The target is a bacterial Lrp/AsnC family leucine-responsive transcriptional regulator.

Target sequence: MTNKQITLDETDIRLLNALWNSGRATLAELGKDCGLSAPGVADRLRRLERNGVILGYAPRIGLAAAGFGLTAFVEITLGHPSFREAFLDLAASLPEIRECHHVTGSSDYLLKVVCSGTAHLEELISERLKGCPGVAASRTSVVLSTPKDRPDAPLPDRP

Starting antibody Fv, numbered sequentially along each chain: VH: QVQLVQSGAEVKKPGSSVKVSCKASGYEFAFYQLNWVRQAPGQGLEWMGRIFLFAKITDYNGKFKGRVTITADKSTSTAYMELSSLRSEDTAVYYCARLRAYLPYFDYWGQGTLVTVSS VL: DIVMTQTPLSLPVTPGEPASISCRSSKSLIDNNGYNRLYWYLQKPGQSPQLLIYQASNRASGVPDRFSGSGSGTDFTLKISRVEAEDVGVYYCAQGLYYPATFGGGTKVEIK

The predicted pose of the binder on its target:
């Protein structure tokens, strides 16, 4: 991983928090929050984007409202390291797989999957994940509820 | 050794169709994406679409809207790209290429198939 | 679609001299893991493209160390420290972060 690490100043943190709270805020609105002109905000945002601090802008989607009523975490164990690339290619290609993590412990990968329901999850697990060569075991934990879901970075609330 | 072997050059008239084949060997055909990329004379590379049999995915570059059909036959490890309603600007070398989806780059390419569209 | 702009379009070189090719993307190519999804291909005369550099800076297997890639975000560079006769051909940058995948217009490297 070749991330360029930069130091975030107080204005950067205020911009990032403001965008988290209102992703459609105008440059002028952000400037009022941060004490900058609209061009000043634009310059800062471009730097944050260029340096990889801001990876993009996207809506947060309500999964239940969009018809995705089931979330699960799937632990995958590969039988041998030689199967790693084929498994990762599959995981990268399946839209139901929202996250794929190489983890420590007894399993090799932890997947976050989003499905429409149990029939959809069964097909994904049984046919596509277990059908992948080299998957020796899988263990699925279905999410019953999500009391907290904050995917952003733990930035200070106010600098 | 991974190989992608394409069908031979074709000369076609405007308005007709062409179907280029790409036979894969040396790997598990169904578990990798196969992509089609073309190169007009003196021009750069342009992605056309892909097929991934195991995941049941077929996607197309919207630029070709409705003119490109990509299929594959698992039993012969062969993919096909059909381009319809041919125009003179479709004259190009057409390549198939295998994608490493995790790192997304094309690691193996076919030899190319020249398709010439002339009246 | 993401526009990939290469400069120069043509690069005549004397063998043994360095060469440098620039690629600019219309949008940042940094992914969620901090990797730059930028790739360099070489198409030698009469051949299909072959991968030289993946993820901006990593040499593909079998690629000589005279080839190096650098850059991040929107601006990338391929360098050949000492050009050899076998290095002639057209070099393409490509992005693999956004759909559809797109290529630069190419840079023709030739011996003068």
């Amino acid at each position: 991983m070749t991330n360029k690490q930069i130091t975030l100043d107080e204005t950067d943190i205020r911009l990032l928090n403001a965008l988290w709270n209102s992703g459609r805020a105008t440059l002028a609105e952000l400037g009022k929050d941060c004490g900058l002109s609209a061009p000043g905000v634009a310059d800062r945002l471009r730097r944050l984007e260029r340096n990889g601090v801001i990876l993009g802008y996207a809506p947060r989607i309500g999964l239940a409202a969009a018809g995705f009523g089931l979330t699960a975490f799937v632990e995958i164990t590969l039988g041998h390291p030689s199967f790693r690339e084929a498994f990762l290619d599959l995981a990268a290609s399946l839209p139901e797989i929202r996250e794929c993590h190489h983890v420590t412990g007894s399993s090799d990968y932890l997947l976050k999957v989003v499905c429409s329901g149990t029939a959809h999850l069964e097909e994904l697990i049984s046919e596509r994940l277990k059908g992948c060569p080299g998957v020796a075991a899988s263990r699925t934990s279905v999410v019953l509820s999500t009391p907290k879901d904050r995917p952003d970075a733990p930035l200070p609330d106010r600098p | 050794q991974v190989q992608l072997v394409q069908s031979g050059a074709e000369v076609k008239k405007p308005g007709s169709s062409v179907k280029v084949s790409c036979k894969a060997s040396g790997y598990e055909f169904a578990f990798y994406q196969l992509n089609w990329v073309r190169q007009a004379p003196g021009q750069g590379l342009e992605w056309m679409g892909r097929i991934f049999l195991f995941a049941k995915i077929t996607d197309y570059n919207g630029k070709f809207k409705g003119r490109v059909t990509i299929t594959a036959d698992k039993s012969t490890s062969t993919a096909y790209m059909e381009l319809s309603s041919l125009r003179s600007e479709d004259t190009a070398v057409y390549y198939c290429a295998r994608l490493r989806a995790y790192l997304p780059y094309f690691d193996y390419w076919g030899q190319g198939t020249l398709v010439t569209v002339s009246s | 679609d993401i526009v990939m702009t290469q400069t120069p379009l043509s690069l005549p070189v004397t063998p043994g001299e360095p060469a440098s090719i620039s690629c600019r993307s219309s949008k940042s190519l940094i992914d969620n893991n901090g990797y730059n999804r930028l790739y360099w291909y070489l198409q030698k005369p009469g051949q299909s493209p072959q991968l030289l550099i993946y993820q901006a800076s990593n040499r593909a297997s079998g690629v000589p160390d005279r080839f190096s890639g650098s850059g991040s975000g929107t601006d990338f560079t391929l360098k050949i420290s000492r050009v050899e006769a076998e290095d002639v051909g057209v070099y393409y940058c490509a992005q693999g972060l956004y759909y559809p995948a797109t290529f630069g217009g190419g840079t023709k490297v030739e011996i003068k």

Every structure here, and the effect of every mutation, comes from computation rather than measurement.

The first mutant is heavy Y102→H, in CDR-H3, and with it the binder gains predicted affinity. The tyrosine rests against target L88 and D89 and makes a backbone hydrogen bond to D89. Histidine keeps that bond and the L88 contact, adds hydrogen bonds to E85 and D89, and also packs against E85. A smaller, polar ring seems to suit this acidic face of a target helix. H102 is carried forward.

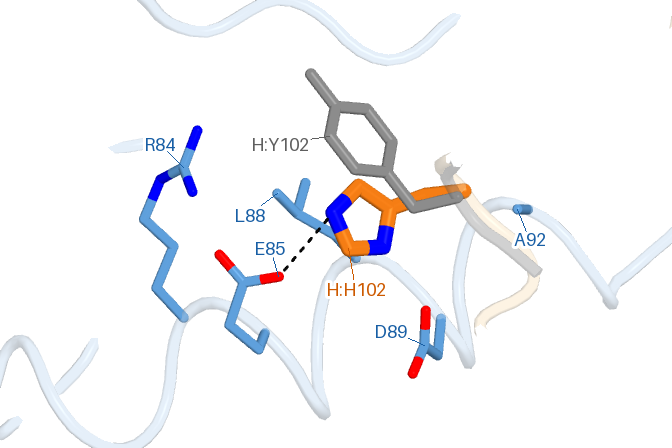
Heavy Y102→H near target E85, L88 and D89, with the old side chain in gray, the new one in orange and target residues in blue. Only one of the repeated predictions is pictured each time, with dashes for its possible hydrogen bonds; some don't hold up in repeat predictions, and the text doesn't count them.

The next mutant combines heavy F31→N, F54→Y and P104→L, and what follows is an improvement in modelled binding. In CDR-H2, Y54 keeps the phenylalanine's packing against target L90, R128, G131 and C132, and adds hydrogen bonds to the backbone of G131 and C132. That is a plausible use for a hydroxyl beside a loop. In CDR-H1, F31 lies against target P133, whereas N31 only grazes A86 and P133, and neighboring heavy Y32 now meets target D89. Position 104 in CDR-H3 has no lasting contact as either residue. The three arrive together, so none can take the credit alone, and all join the running best.

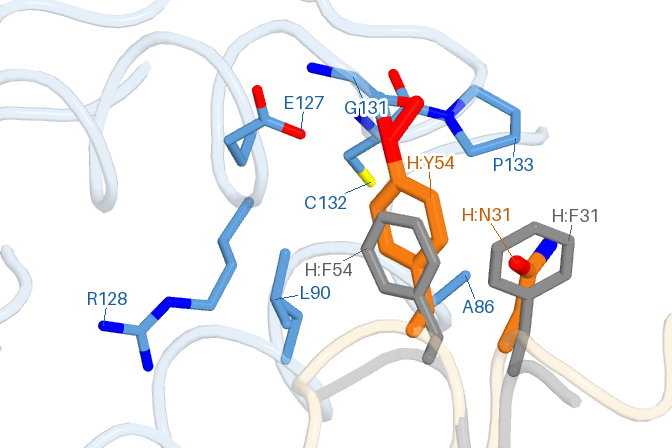
Heavy F54→Y and F31→N, with target A86, L90, R128 and G131 to P133.

Under heavy E28→T, in CDR-H1, predicted binding is worse. Neither side chain stays in touch with the target, so the contacts do not explain the drop. E28 stays.

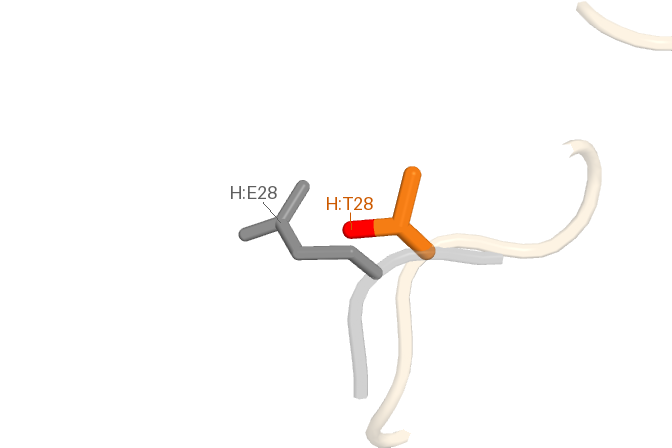
Heavy E28→T, with no target residue close enough to draw.

Per the model, heavy A101→R probably lowers affinity a great deal. This CDR-H3 alanine sits against target D89 and makes a backbone hydrogen bond to it. With arginine, the model cannot place the binder with any confidence. A positive charge looks attractive beside an aspartate, but the likely problem is room: where the main chain comes this close to the helix, a long side chain may have nowhere to go. The running best keeps A101.

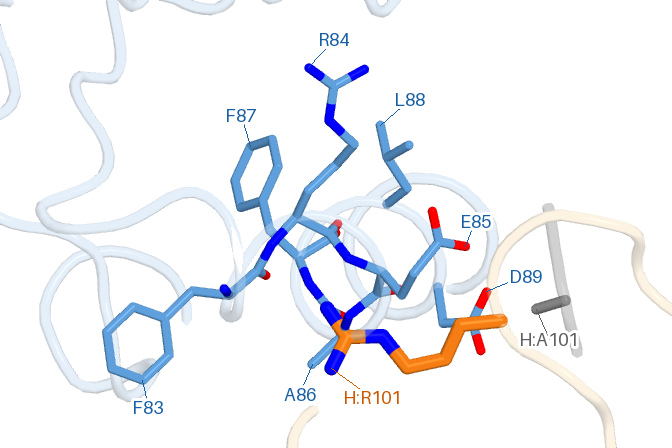
Heavy A101→R laid onto the earlier design's pose, beside target F83 to D89.

Set the heavy R100→H mutant against the running best, and the mutant is expected to bind far more weakly. R100, also in CDR-H3, forms salt bridges with target E85 and D89, which lie a helical turn apart. Histidine is shorter and mostly uncharged at neutral pH, so it presumably cannot span the pair. No reliable binding mode emerges, and R100 stays.

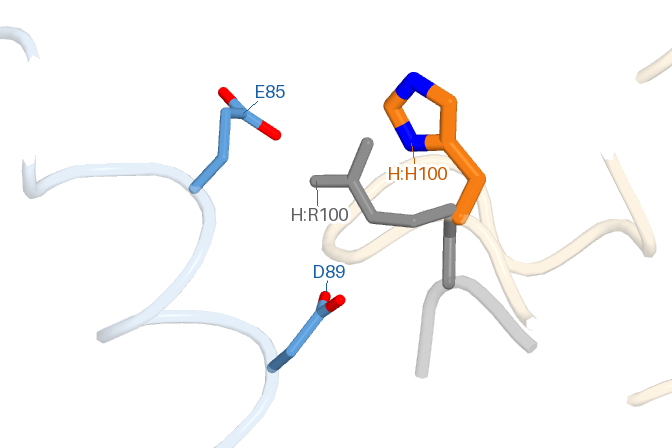
Heavy R100→H laid onto the earlier design's pose, with target E85 and D89.

As a result of light D31→F, in CDR-L1, much predicted affinity is lost. The aspartate only brushes target L55. Phenylalanine finds no steady contact, although heavy N31 settles against target A86. Such small changes do not account for so large a loss, and the mutation is dropped.

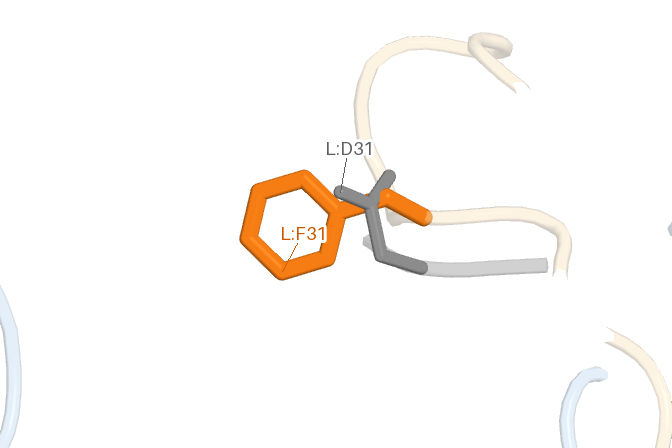
Light D31→F, with no target residue near enough to be shown.

The binder is next changed by heavy K56→W, and the computed result is severely impaired binding. This CDR-H2 lysine forms salt bridges with target E123 and E127, an acidic patch on another helix. Tryptophan gives those up and lies against target R128 instead. An aromatic ring can pair well with arginine, but here that appears to be a poor trade for the charge pairing. K56 is kept.

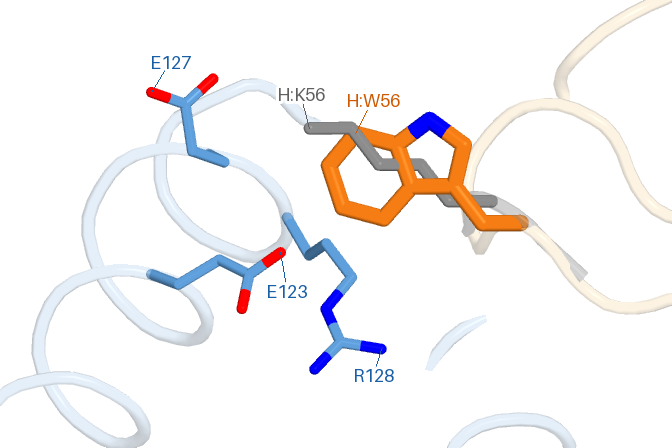
Heavy K56→W, with target E123, E127 and R128.

With heavy A101→L, heavy L103→Y and light Y98→F together, modelled binding is much worse. In the running best, A101 is snug against target D89, L103 in CDR-H3 just reaches target E85, and Y98 in CDR-L3 skims target L55. The mutant has no dependable placement, so there are no new contacts to compare. Crowding at 101 would fit the arginine result, but the other two mutations cannot be cleared. None is carried forward.

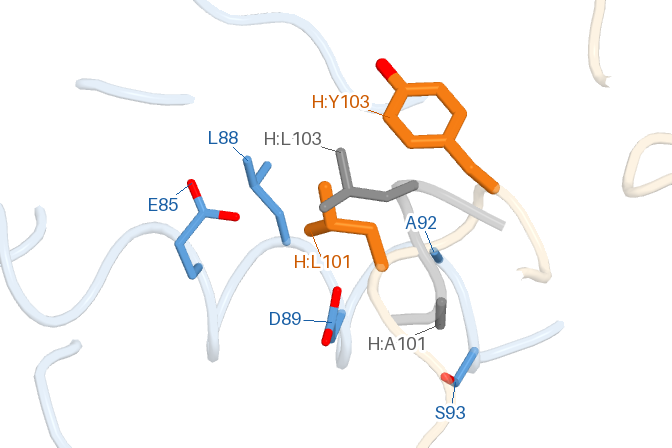
Heavy A101→L and L103→Y laid onto the earlier design's pose, with target E85, L88, D89, A92 and S93.

Heavy H102→L, according to the model, probably cuts affinity sharply. Leucine keeps the packing against target L88 but loses the hydrogen bonds to E85 and D89, including the backbone one, and the binder shifts on the target. Heavy Q33 switches its hydrogen bond from target S93 to D89, heavy Y32 moves from D89 to E85, heavy F52 leaves S93, and heavy N31 comes to rest on A86. Taken with the tyrosine result, this suggests that hydrophobic contact is not enough at 102, and that histidine's polar bonds help hold the binder in position. H102 stays.

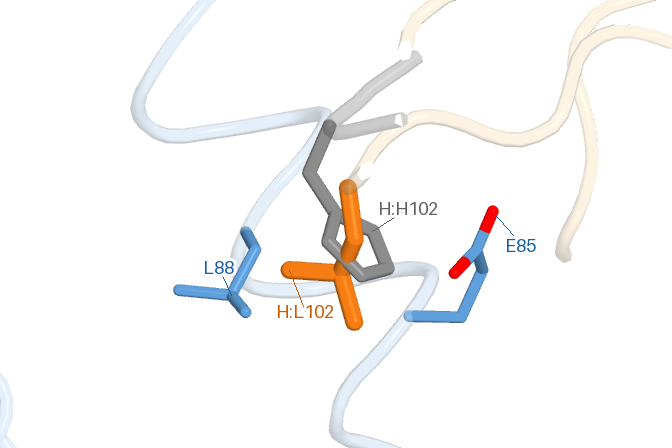
Heavy H102→L with target E85 and L88, the old binder laid onto the new pose.

Between the light D31→S mutant and the running best, the mutant is predicted to be far the weaker binder. Serine grazes target L55 just as aspartate does, so the contacts offer no explanation. Since both a large hydrophobic residue and a small polar one fare badly here, the aspartate may matter through its charge or by shaping CDR-L1, though that is a guess. D31 is retained.

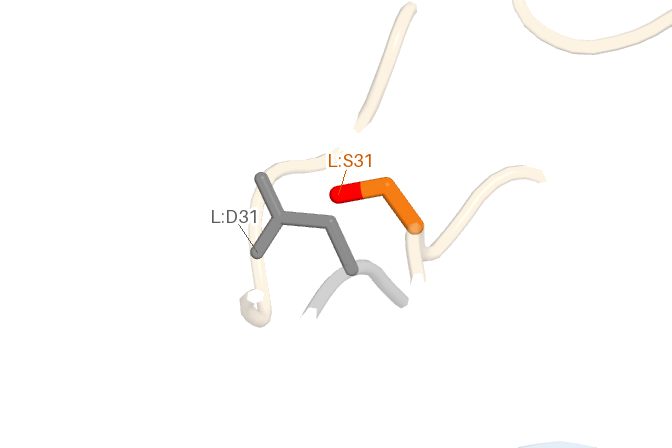
Light D31→S, with no target residue within drawing range.

Combining heavy N31→F, F52→I and A101→S costs a great deal of predicted affinity, and the binder again shifts. F31 goes beyond asparagine's light touch, packing against target F83 and A86, with a hydrogen bond between its backbone and that of A86. In CDR-H2, F52 covers target D89, L90 and S93, while I52 reaches only D89. S101 hydrogen bonds to D89, but its backbone bond goes to E85 instead.

Elsewhere on the heavy chain, Y32 slides from target D89 to E85 and Y54 picks up A86, while Q33 loses its bond to S93 and R100 its salt bridge to D89. The new contacts apparently do not repay those lost, though no single mutation can be blamed. All three are discarded.

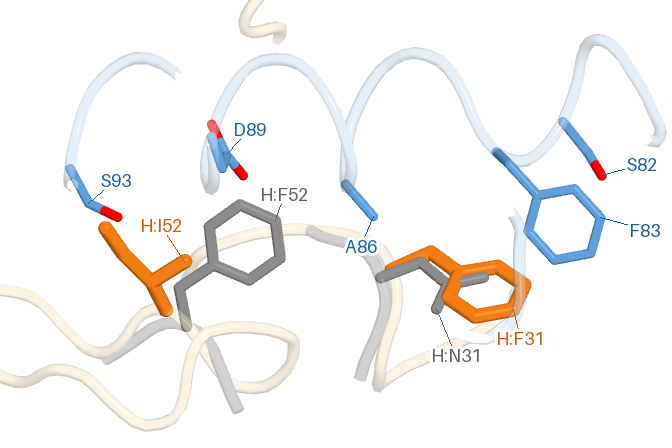
Heavy N31→F and F52→I with target F83, A86, D89 and S93, the old binder laid onto the new pose.

Heavy R100→Y comes next, and what follows is a major impairment of computed binding. Tyrosine can donate a hydrogen bond, but it has no positive charge to replace the salt bridges with target E85 and D89. As with histidine, the model settles on no convincing complex, so the arginine remains.

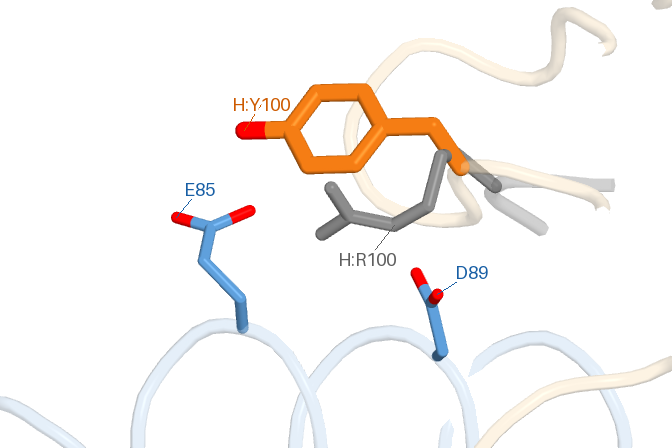
Heavy R100→Y laid onto the earlier design's pose, next to target E85 and D89.

Under heavy R100→K, expected binding is far worse. Lysine preserves the charge, yet this mutant cannot be placed confidently either. Charge alone therefore seems insufficient. Arginine's longer reach and flat guanidinium group, which donates hydrogen bonds in several directions, may be what engages target E85 and D89 at once, and none of the three substitutes offers that. R100 is kept.

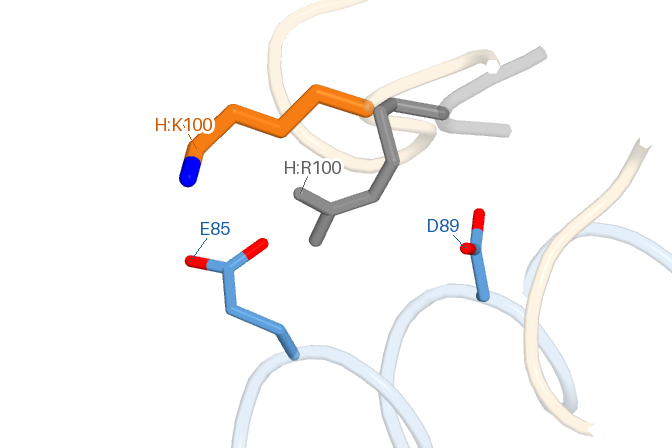
Heavy R100→K, with target E85 and D89.

Per the model, heavy L99→F, in CDR-H3, probably boosts affinity. Leucine and phenylalanine both make only glancing contact with target D89. The differences appear elsewhere, as heavy N31 packs against target A86 and heavy K56 against target R128. The ring may help indirectly by adjusting how the loops sit, but its own contacts do not explain the gain. F99 is carried forward.

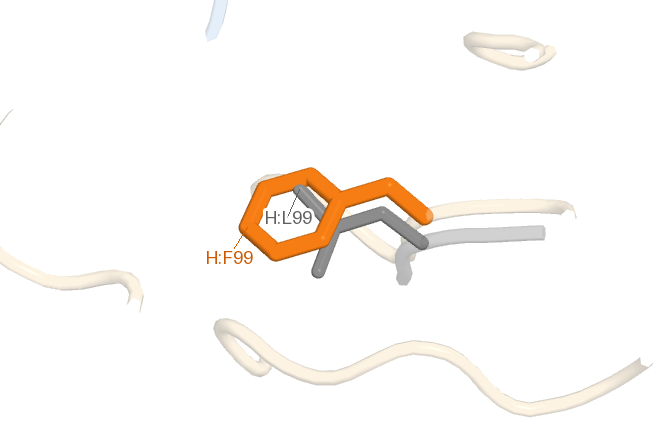
Heavy L99→F, with no target residue close enough to appear.

That mutant is the best overall, carrying heavy F31→N, F54→Y, L99→F, Y102→H and P104→L. It is predicted to bind far better than the starting design, and its interface is modelled with confidence.

Final sequence: VH: QVQLVQSGAEVKKPGSSVKVSCKASGYEFANYQLNWVRQAPGQGLEWMGRIFLYAKITDYNGKFKGRVTITADKSTSTAYMELSSLRSEDTAVYYCARFRAHLLYFDYWGQGTLVTVSS VL: DIVMTQTPLSLPVTPGEPASISCRSSKSLIDNNGYNRLYWYLQKPGQSPQLLIYQASNRASGVPDRFSGSGSGTDFTLKISRVEAEDVGVYYCAQGLYYPATFGGGTKVEIK

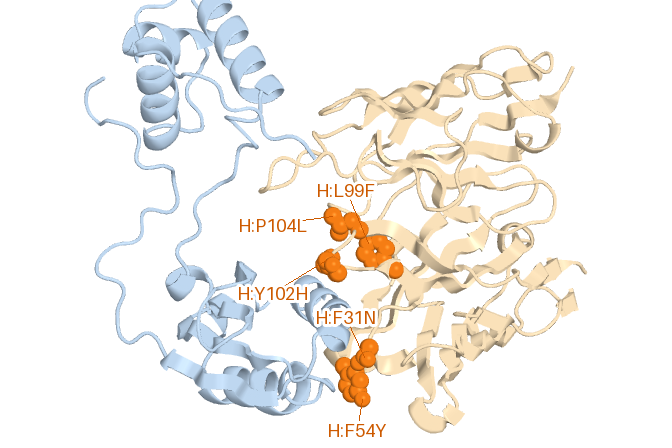
The whole final complex, with the target in pale blue, the binder in pale orange and the side chains that differ from the start as orange spheres.

The predictions favor a heavy chain that grips the target helix from E85 to S93, especially the acidic pair E85 and D89. That means arginine at heavy 100 for the salt bridges, a small alanine at 101 with its backbone bonded to D89, and histidine at 102 to hydrogen bond with both acids while touching L88. They also favor lysine at heavy 56, facing target E123 and E127.

Around these, the best model has heavy N31 and Y32 on target A86, heavy Q33 bonded to S93, aromatic heavy F52 across D89, L90 and S93, and heavy Y54 against loop residues G131 and P133. None of those positions is tested alone, so the support for them is weaker. Heavy F99, heavy E28 and light D31 are preferred despite little or no direct contact.

The predictions argue against bulk at heavy 101, against trading the polar contacts at heavy 56 or 102 for hydrophobic packing, and against replacing heavy R100, even with lysine.